# Refining a nanobody against a Bacillales UPF0102 protein

The target was the UPF0102 protein GCM10011571_17680 from Bacillales.

Target sequence: MMQVKRQQGRERRPLDRRKETGRIGEEIARRFLENKGWHILDTNWASRLGELDIIAQCEAGLVIVEVRTTRGSRFGYGFQSVGMQKQQQVRKLALQYVQSRRLFHLPLRLDVISVLLSSEDTPIRVDHIEGAF

Starting nanobody: EVQLVESGGGVVQPGGSLRLSCAASGFTIDSVLMYWYRQAAGIERELIARISSVVPPKYVDSVKGRFTISRDNSENTMYLQMNSLRAEDTGLYYCAKVDLNVDVTEVSLIWGQGTLVTVSS

Folding the sequences together gives this model.
């Protein structure tokens, strides 16, 4: 059933725009990995410790992919590393995922995808850093 | 082969309506970001609407409230419903998809051939 969306084009509050940016970046990153022939196992997998953005499988094994999205222009854009606290969180979550899915036999790798969006939500760059941490 | 084919353009009076179609082949439209652009004579292409599977549609201010982007996944077709058309809406209308070429970091778009909309009295 088609419904007229209430609050379609929701007021552009800073928090709503940040969530929207992240969702767009994750959509782009997921499609990028699918174009590489990777199999997406889960997205936004959560536990009490936090959330993993993308969990995929490729020839290398199981890969947890953290997505970093920036809105702007490519002038002055640079890849931003994942801070040490976030790295530790992701490693812990990855082990929880492996345990919950009984995937201990697969090699595990942690990647970062960095997505640069224009102000119009058009992706400008996608950088995939394998084994980022 | 990825292909986008626009249709539904034509001549209409100010205040009229048109519905444009973008038939896609070689990919599934529900798994990518899709766009409508337009190009008036002597001007660069202008993004007018974006559709996504994860966030609400977005429009350029000049068409908000008059244009509606949508898609029908069973027909693999994207639409642009254009109401209350004005002379300044005259131009070539293109649909586009993101080309996520995994071999390069710079992203580009794949375009259709365009469909002409003329708004004149």
């Amino acid at each position: 059933m088609m419904q007229v969306k209430r609050q379609q084009g929701r007021e552009r509050r800073p928090l709503d725009r940040r969530k929207e940016t992240g969702r767009i970046g994750e959509e782009i990153a997921r499609r990028f990995l699918e174009n590489k022939g990777w199999h997406i196992l889960d997205t936004n997998w959560a536990s009490r410790l936090g959330e993993l953005d993308i969990i995929a499988q490729c020839e290398a094994g199981l890969v947890i992919v953290e997505v970093r999205t920036t809105r702007g222009s490519r002038f002055g854009y640079g890849f931003q590393s994942v801070g040490m606290q976030k790295q530790q969180q992701v490693r812990k979550l990855a082990l929880q995922y492996v345990q919950s899915r009984r995937l201990f036999h697969l090699p595990l790798r942690l990647d970062v995808i960095s997505v640069l969006l224009s102000s119009e939500d058009t992706p400008i760059r996608v950088d995939h850093i394998e084994g980022a941490f | 082969e990825v292909q986008l084919v626009e249709s539904g353009g034509g001549v209409v009076q100010p205040g009229g309506s048109l519905r444009l179609s973008c038939a896609a082949s070689g990919f599934t439209i529900d798994s990518v970001l899709m766009y409508w652009y337009r190009q008036a004579a002597g001007i660069e292409r202008e993004l007018i609407a974006r559709i996504s599977s994860v966030v609400p549609p977005k429009y350029v201010d000049s068409v908000k409230g008059r244009f509606t982007i949508s898609r029908d996944n069973s027909e693999n077709t994207m639409y642009l419903q254009m109401n209350s058309l004005r002379a300044e809406d005259t131009g070539l209308y293109y649909c586009a998809k993101v080309d996520l070429n995994v071999d390069v970091t710079e992203v580009s778009l794949i375009w259709g051939q365009g469909t002409l909309v003329t708004v004149s009295s």

The site on the target combined a helical face, from Glu20 to Lys36, with a loop and strand running from Ser119 to Asp127, plus Arg71 and Arg74. Numbering ran sequentially along each chain, not by an antibody scheme.

Each replacement was made in the working design, the best nanobody so far, and judged against it. All structures and binding effects were computed, not measured, and may be mistaken.

## 1. Val102→Glu

In the binder's CDR3 loop, Val102 rested against target Phe32, Asn35 and Lys36. Predicted binding was weaker with glutamate, so valine stayed. The new side chain only grazed target Lys36, suggesting that a nearby opposite charge could not repay the lost nonpolar packing.

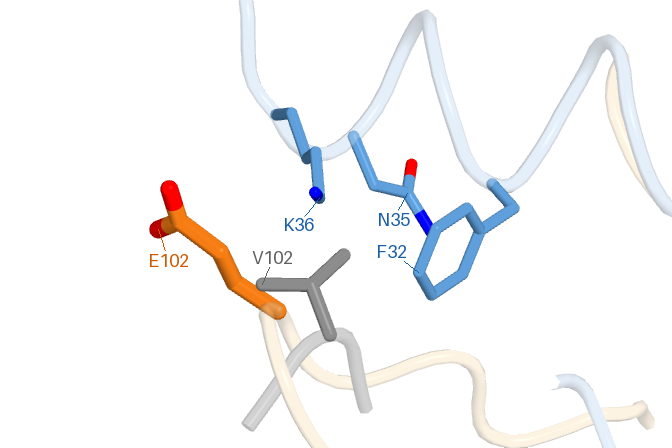
Val102→Glu, with the old side chain gray, the new one orange, and target Phe32, Asn35 and Lys36 blue. In every panel, a dashed line is a polar contact in that particular model; some don't hold up in repeat predictions, and the text doesn't count them.

## 2. Lys58→Gln

Lys58 in CDR2 formed a salt bridge with target Asp121 and hydrogen-bonded to the Ser119 backbone, but lay near the target's positive Arg71. The glutamine design scored below the working design and was dropped. It exchanged those contacts for a hydrogen bond to target Glu20. Lysine's attractions probably outweighed any repulsion.

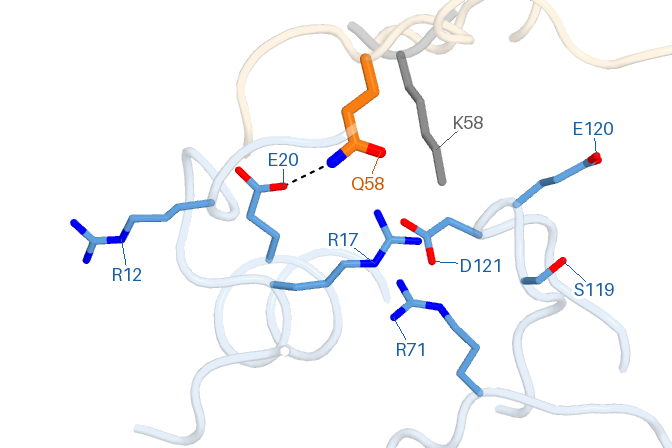
Lys58→Gln among target residues including Glu20, Arg71, Ser119 and Asp121.

## 3. Ser31→Gly

The binder's Ser31, in CDR1, made only glancing contact with target Arg31. Glycine was predicted to stabilize the complex and was carried forward. It brushed target Glu27 and Arg31, while binder Val32 lost its packing against that arginine. These contacts did not explain the gain, though glycine may have eased the loop's backbone geometry.

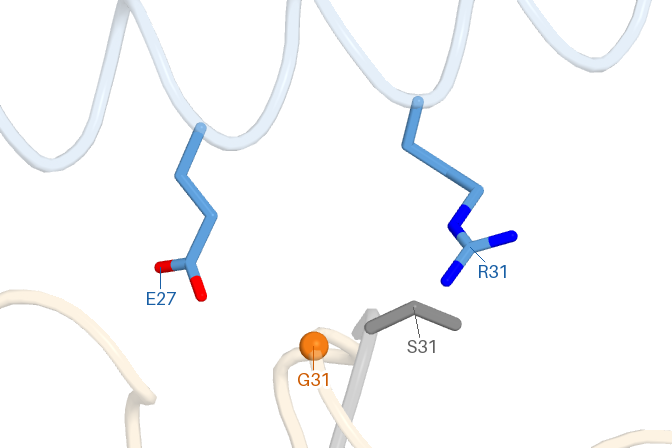
Ser31→Gly beside target Glu27 and Arg31.

## 4. Val104→Ser

Val104 in CDR3 had no consistent contact with the target. With serine, predicted binding was stronger, and the replacement joined the working design. Serine scarcely reached target Val126, but binder Val107 now packed against that residue. A small polar side chain may have suited this spot and let the loop settle.

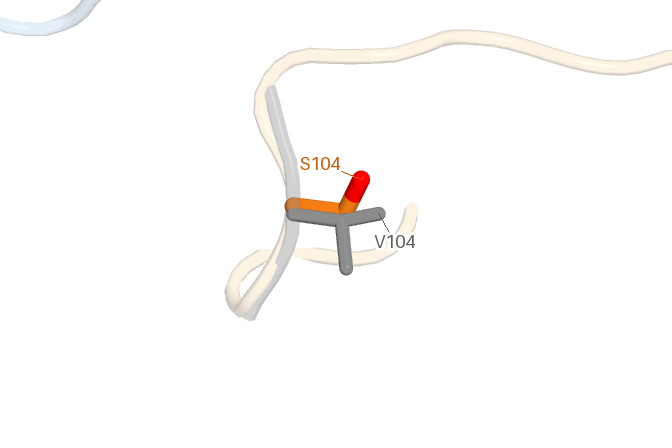
Val104→Ser, with no target residue close enough to be drawn.

## 5. Leu33→Pro

Leu33 in CDR1 lay across Ile24, Glu27 and Ile28 of the target helix. Proline was predicted to destabilize the complex and was rejected. It still met target Glu27 and Ile28 but no longer packed against Ile24. Its compact ring probably covered this greasy patch less well and may have constrained the loop.

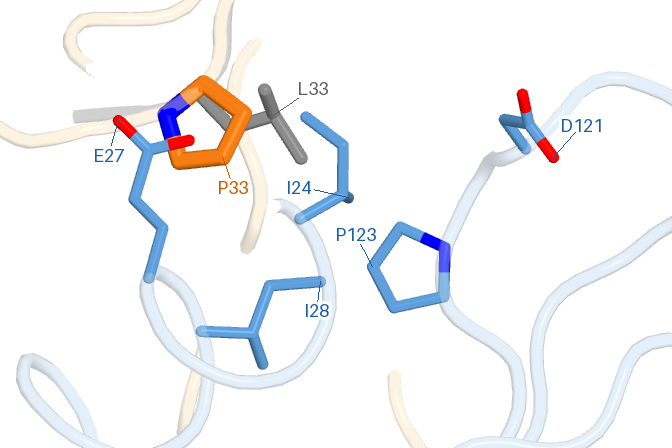
Leu33→Pro with target residues including Ile24, Glu27 and Ile28.

## 6. Ser53→Lys

Ser53 in CDR2 hydrogen-bonded to target Glu27 through both backbone and side chain. Lysine left predicted binding about the same, so serine remained. The backbone bond survived, binder Arg50 gained packing against target Ile24, and binder Glu106 lost a salt bridge to target Arg125. The serine hydroxyl appeared dispensable, and lysine formed no salt bridge in its place.

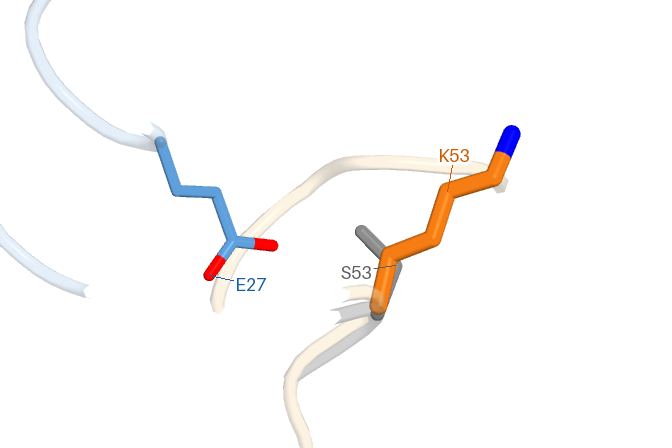
Ser53→Lys next to target Glu27.

## 7. Asp30→Gln

Asp30 in CDR1 used its backbone to hydrogen-bond with target Arg31. The glutamine design scored about level with the working design and was not adopted. The bond persisted, presumably because either residue could supply the same backbone atoms.

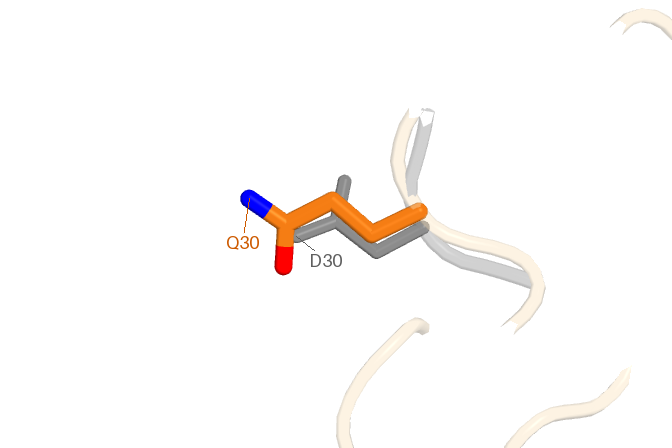
Asp30→Gln, with no target residue within drawing distance.

## 8. Thr105→Asp

Thr105 in CDR3 shared a backbone-to-backbone hydrogen bond with Val126 of the target strand. Aspartate weakened predicted binding and was discarded. It packed against and formed a salt bridge with target Arg125, but approached the target's negative Asp127 and lost the backbone bond. Binder Glu106 also lost its own bridge to that arginine. The design seemed merely to relocate a charge pair while disturbing the strand pairing.

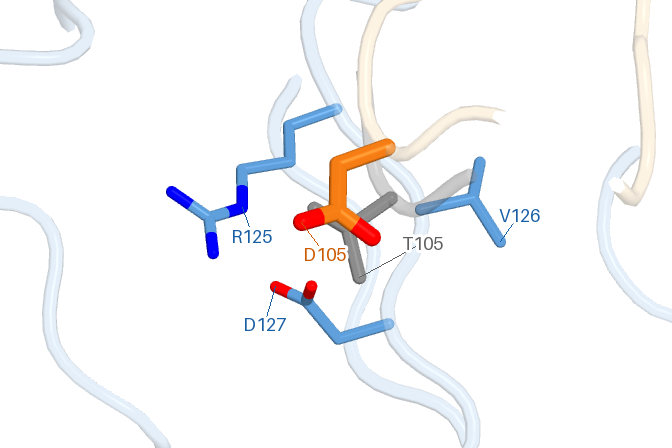
Thr105→Asp alongside target Arg125, Val126 and Asp127.

## 9. Val107→Trp

Val107 in CDR3 nestled against target Pro123 through Val126, its backbone hydrogen-bonded to that of target Ile124. Tryptophan scored below valine, which was retained. The large ring reached target Phe32, but the backbone bond disappeared and binder Leu100 lost its packing against target Ile28 and Phe32. Crowding likely outweighed the contacts gained elsewhere along the target loop.

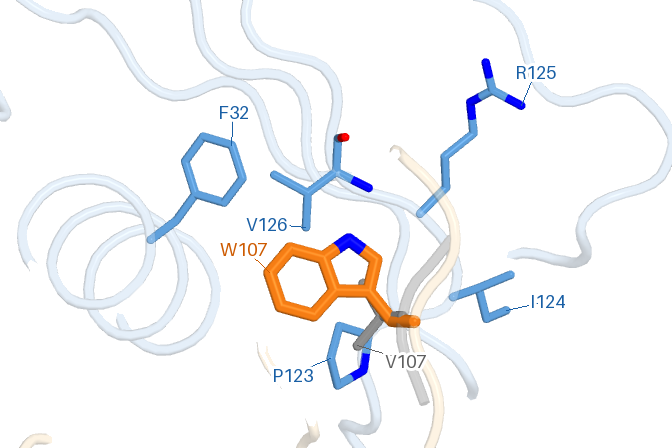
Val107→Trp with target Phe32 and Pro123 through Val126.

## 10. Tyr35→Arg

Tyr35 in CDR1 hydrogen-bonded to the backbone of target Asp121 and leaned on target Thr122. Predicted binding was far weaker with arginine, so tyrosine stayed. The complex could not be modelled reliably, leaving no new contacts to interpret. A flexible, charged chain may have been unable to replace a rigid ring with a well-placed hydroxyl.

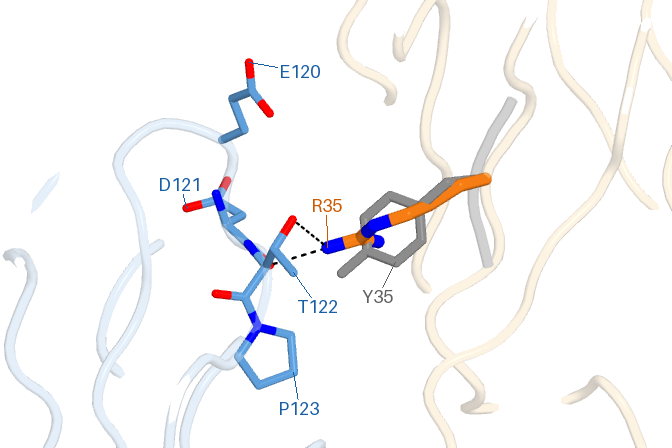
Tyr35→Arg with target Glu120 through Pro123.

## 11. Val98→Ala

Val98 in CDR3 sat against target Pro123. The alanine design scored above the working design and took its place. Alanine kept that contact, while binder Tyr35 gained packing against target Asp121, binder Lys58 regained its bond to the target's Ser119 backbone, and binder Val32 again met target Arg31. Although binder Gly31 lost a backbone bond to that arginine, trimming the side chain plausibly allowed a closer overall fit.

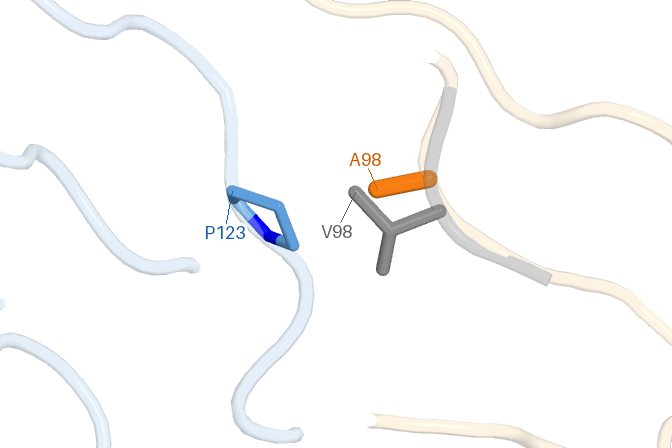
Val98→Ala beside target Pro123.

## 12. Val32→Leu

Val32 in CDR1 lay against target Arg31. Lengthening it to leucine made little difference to predicted binding, and valine was kept. Leucine held the same contact, so the extra bulk apparently added little, even with hydrogen bonds gained from binder Thr28 and Ser53 to the target helix.

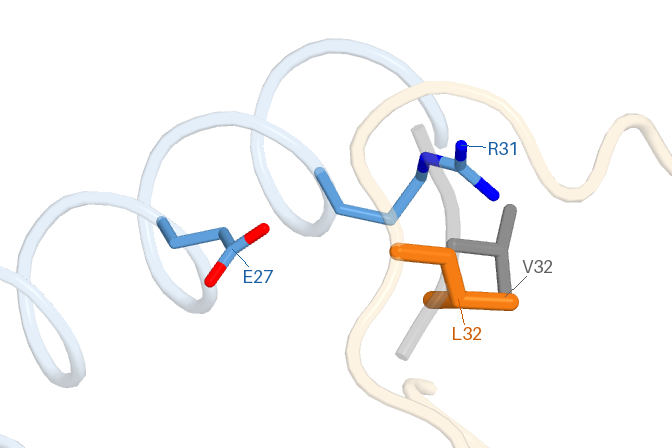
Val32→Leu near target Glu27 and Arg31.

## 13. Leu100→Tyr

Leu100 in CDR3 fitted against target Ile28, Arg31 and Phe32, with a backbone hydrogen bond to target Asn35. Tyrosine was predicted to destabilize the complex and was set aside. It extended the packing to target Pro123 and Val126, but the backbone bond was lost, as was binder Glu106's bridge to target Arg125. Accommodating the ring probably displaced the loop.

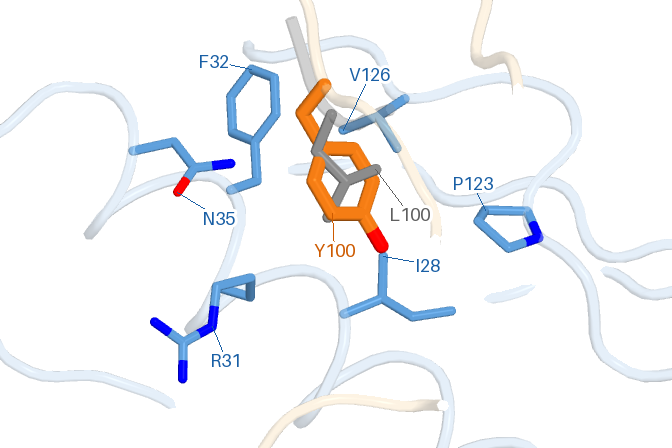
Leu100→Tyr among target residues including Ile28, Phe32, Asn35 and Val126.

## 14. Glu106→Gln

Glu106 in CDR3 formed salt bridges with target Arg74 and Arg125. Predicted binding was essentially unchanged with neutral glutamine, and the working design stood. Glutamine only skimmed those arginines and target Ile124. The bridges may have contributed little overall, as often happens when charges can interact with water instead.

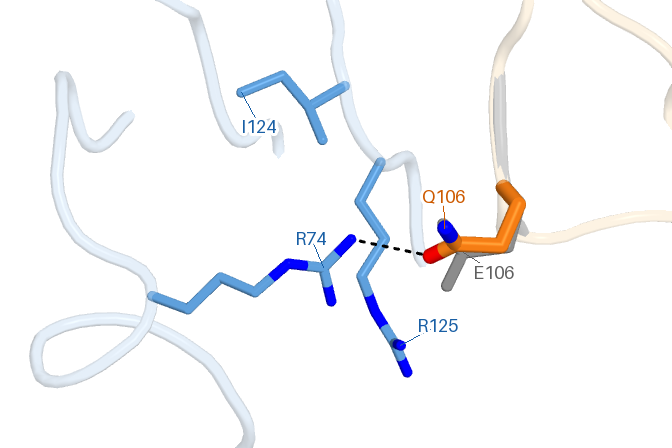
Glu106→Gln with target Arg74, Ile124 and Arg125.

## 15. Thr28→Ser

The binder's Thr28, in CDR1, lightly touched target Arg31. Serine scored about the same and was not carried forward. Its contact stayed marginal, suggesting that threonine's methyl group mattered little. Contacts gained by binder Ser53 and Glu106 brought no evident benefit.

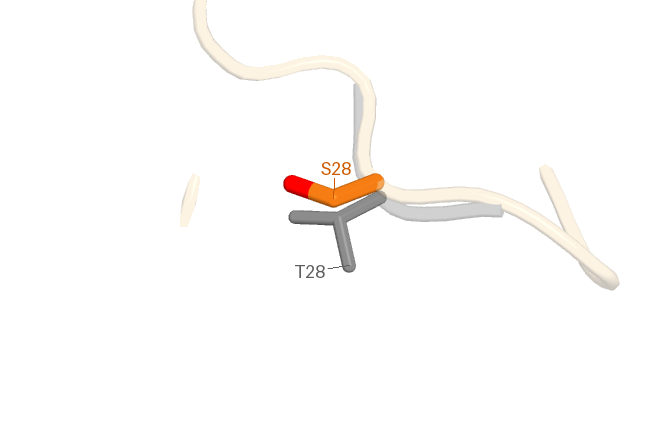
Thr28→Ser, with no target residue near enough to be shown.

## 16. Pro56→Asn

Pro56 in CDR2 just reached target Glu20. Asparagine neither strengthened nor weakened predicted binding appreciably, so proline remained. The new residue made no lasting target contact, consistent with a tolerant position at the rim of the interface.

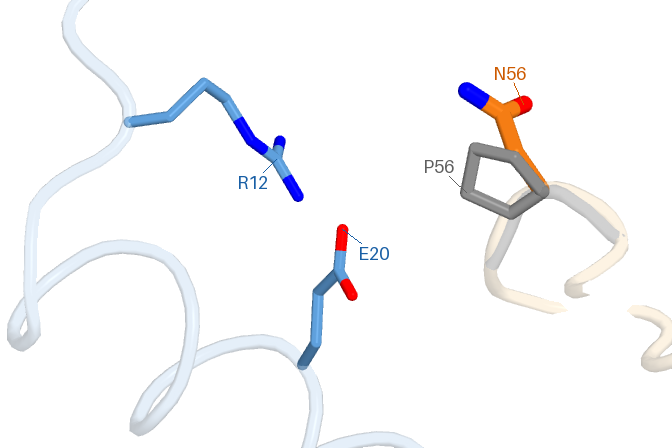
Pro56→Asn with target Arg12 and Glu20.

## The resulting design

The best design carried Ser31→Gly + Val98→Ala + Val104→Ser. It scored far above the starting nanobody, and its interface was predicted with confidence.

Final nanobody: EVQLVESGGGVVQPGGSLRLSCAASGFTIDGVLMYWYRQAAGIERELIARISSVVPPKYVDSVKGRFTISRDNSENTMYLQMNSLRAEDTGLYYCAKADLNVDSTEVSLIWGQGTLVTVSS

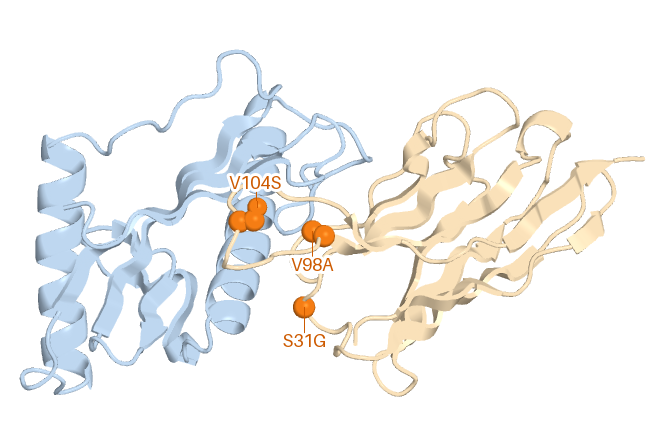
The final complex, with the target pale blue, the binder pale orange and the side chains that differ from the start as orange spheres.

## What this target wanted from a binder

Against the target helix, the predictions favored medium-sized nonpolar side chains: binder Leu33, Leu100 and Val102. At the target loop around Asp121, they favored the ring and hydroxyl of binder Tyr35 and the positive charge of binder Lys58. Along the target strand, they favored binder Thr105 and Val107, compact branched residues that maintained backbone pairing.

The predicted gains came from smaller residues at binder positions 31, 98 and 104, probably by helping nearby residues fit. Replacements at binder positions 28, 30, 32, 53, 56 and 106 made little difference.

The predictions argued against large aromatics at binder positions 100 and 107, acids at 102 and 105, proline at 33, glutamine at 58 and, above all, arginine at 35. They favored preserving backbone hydrogen bonds along CDR3 over trading them for broader packing or a new salt bridge.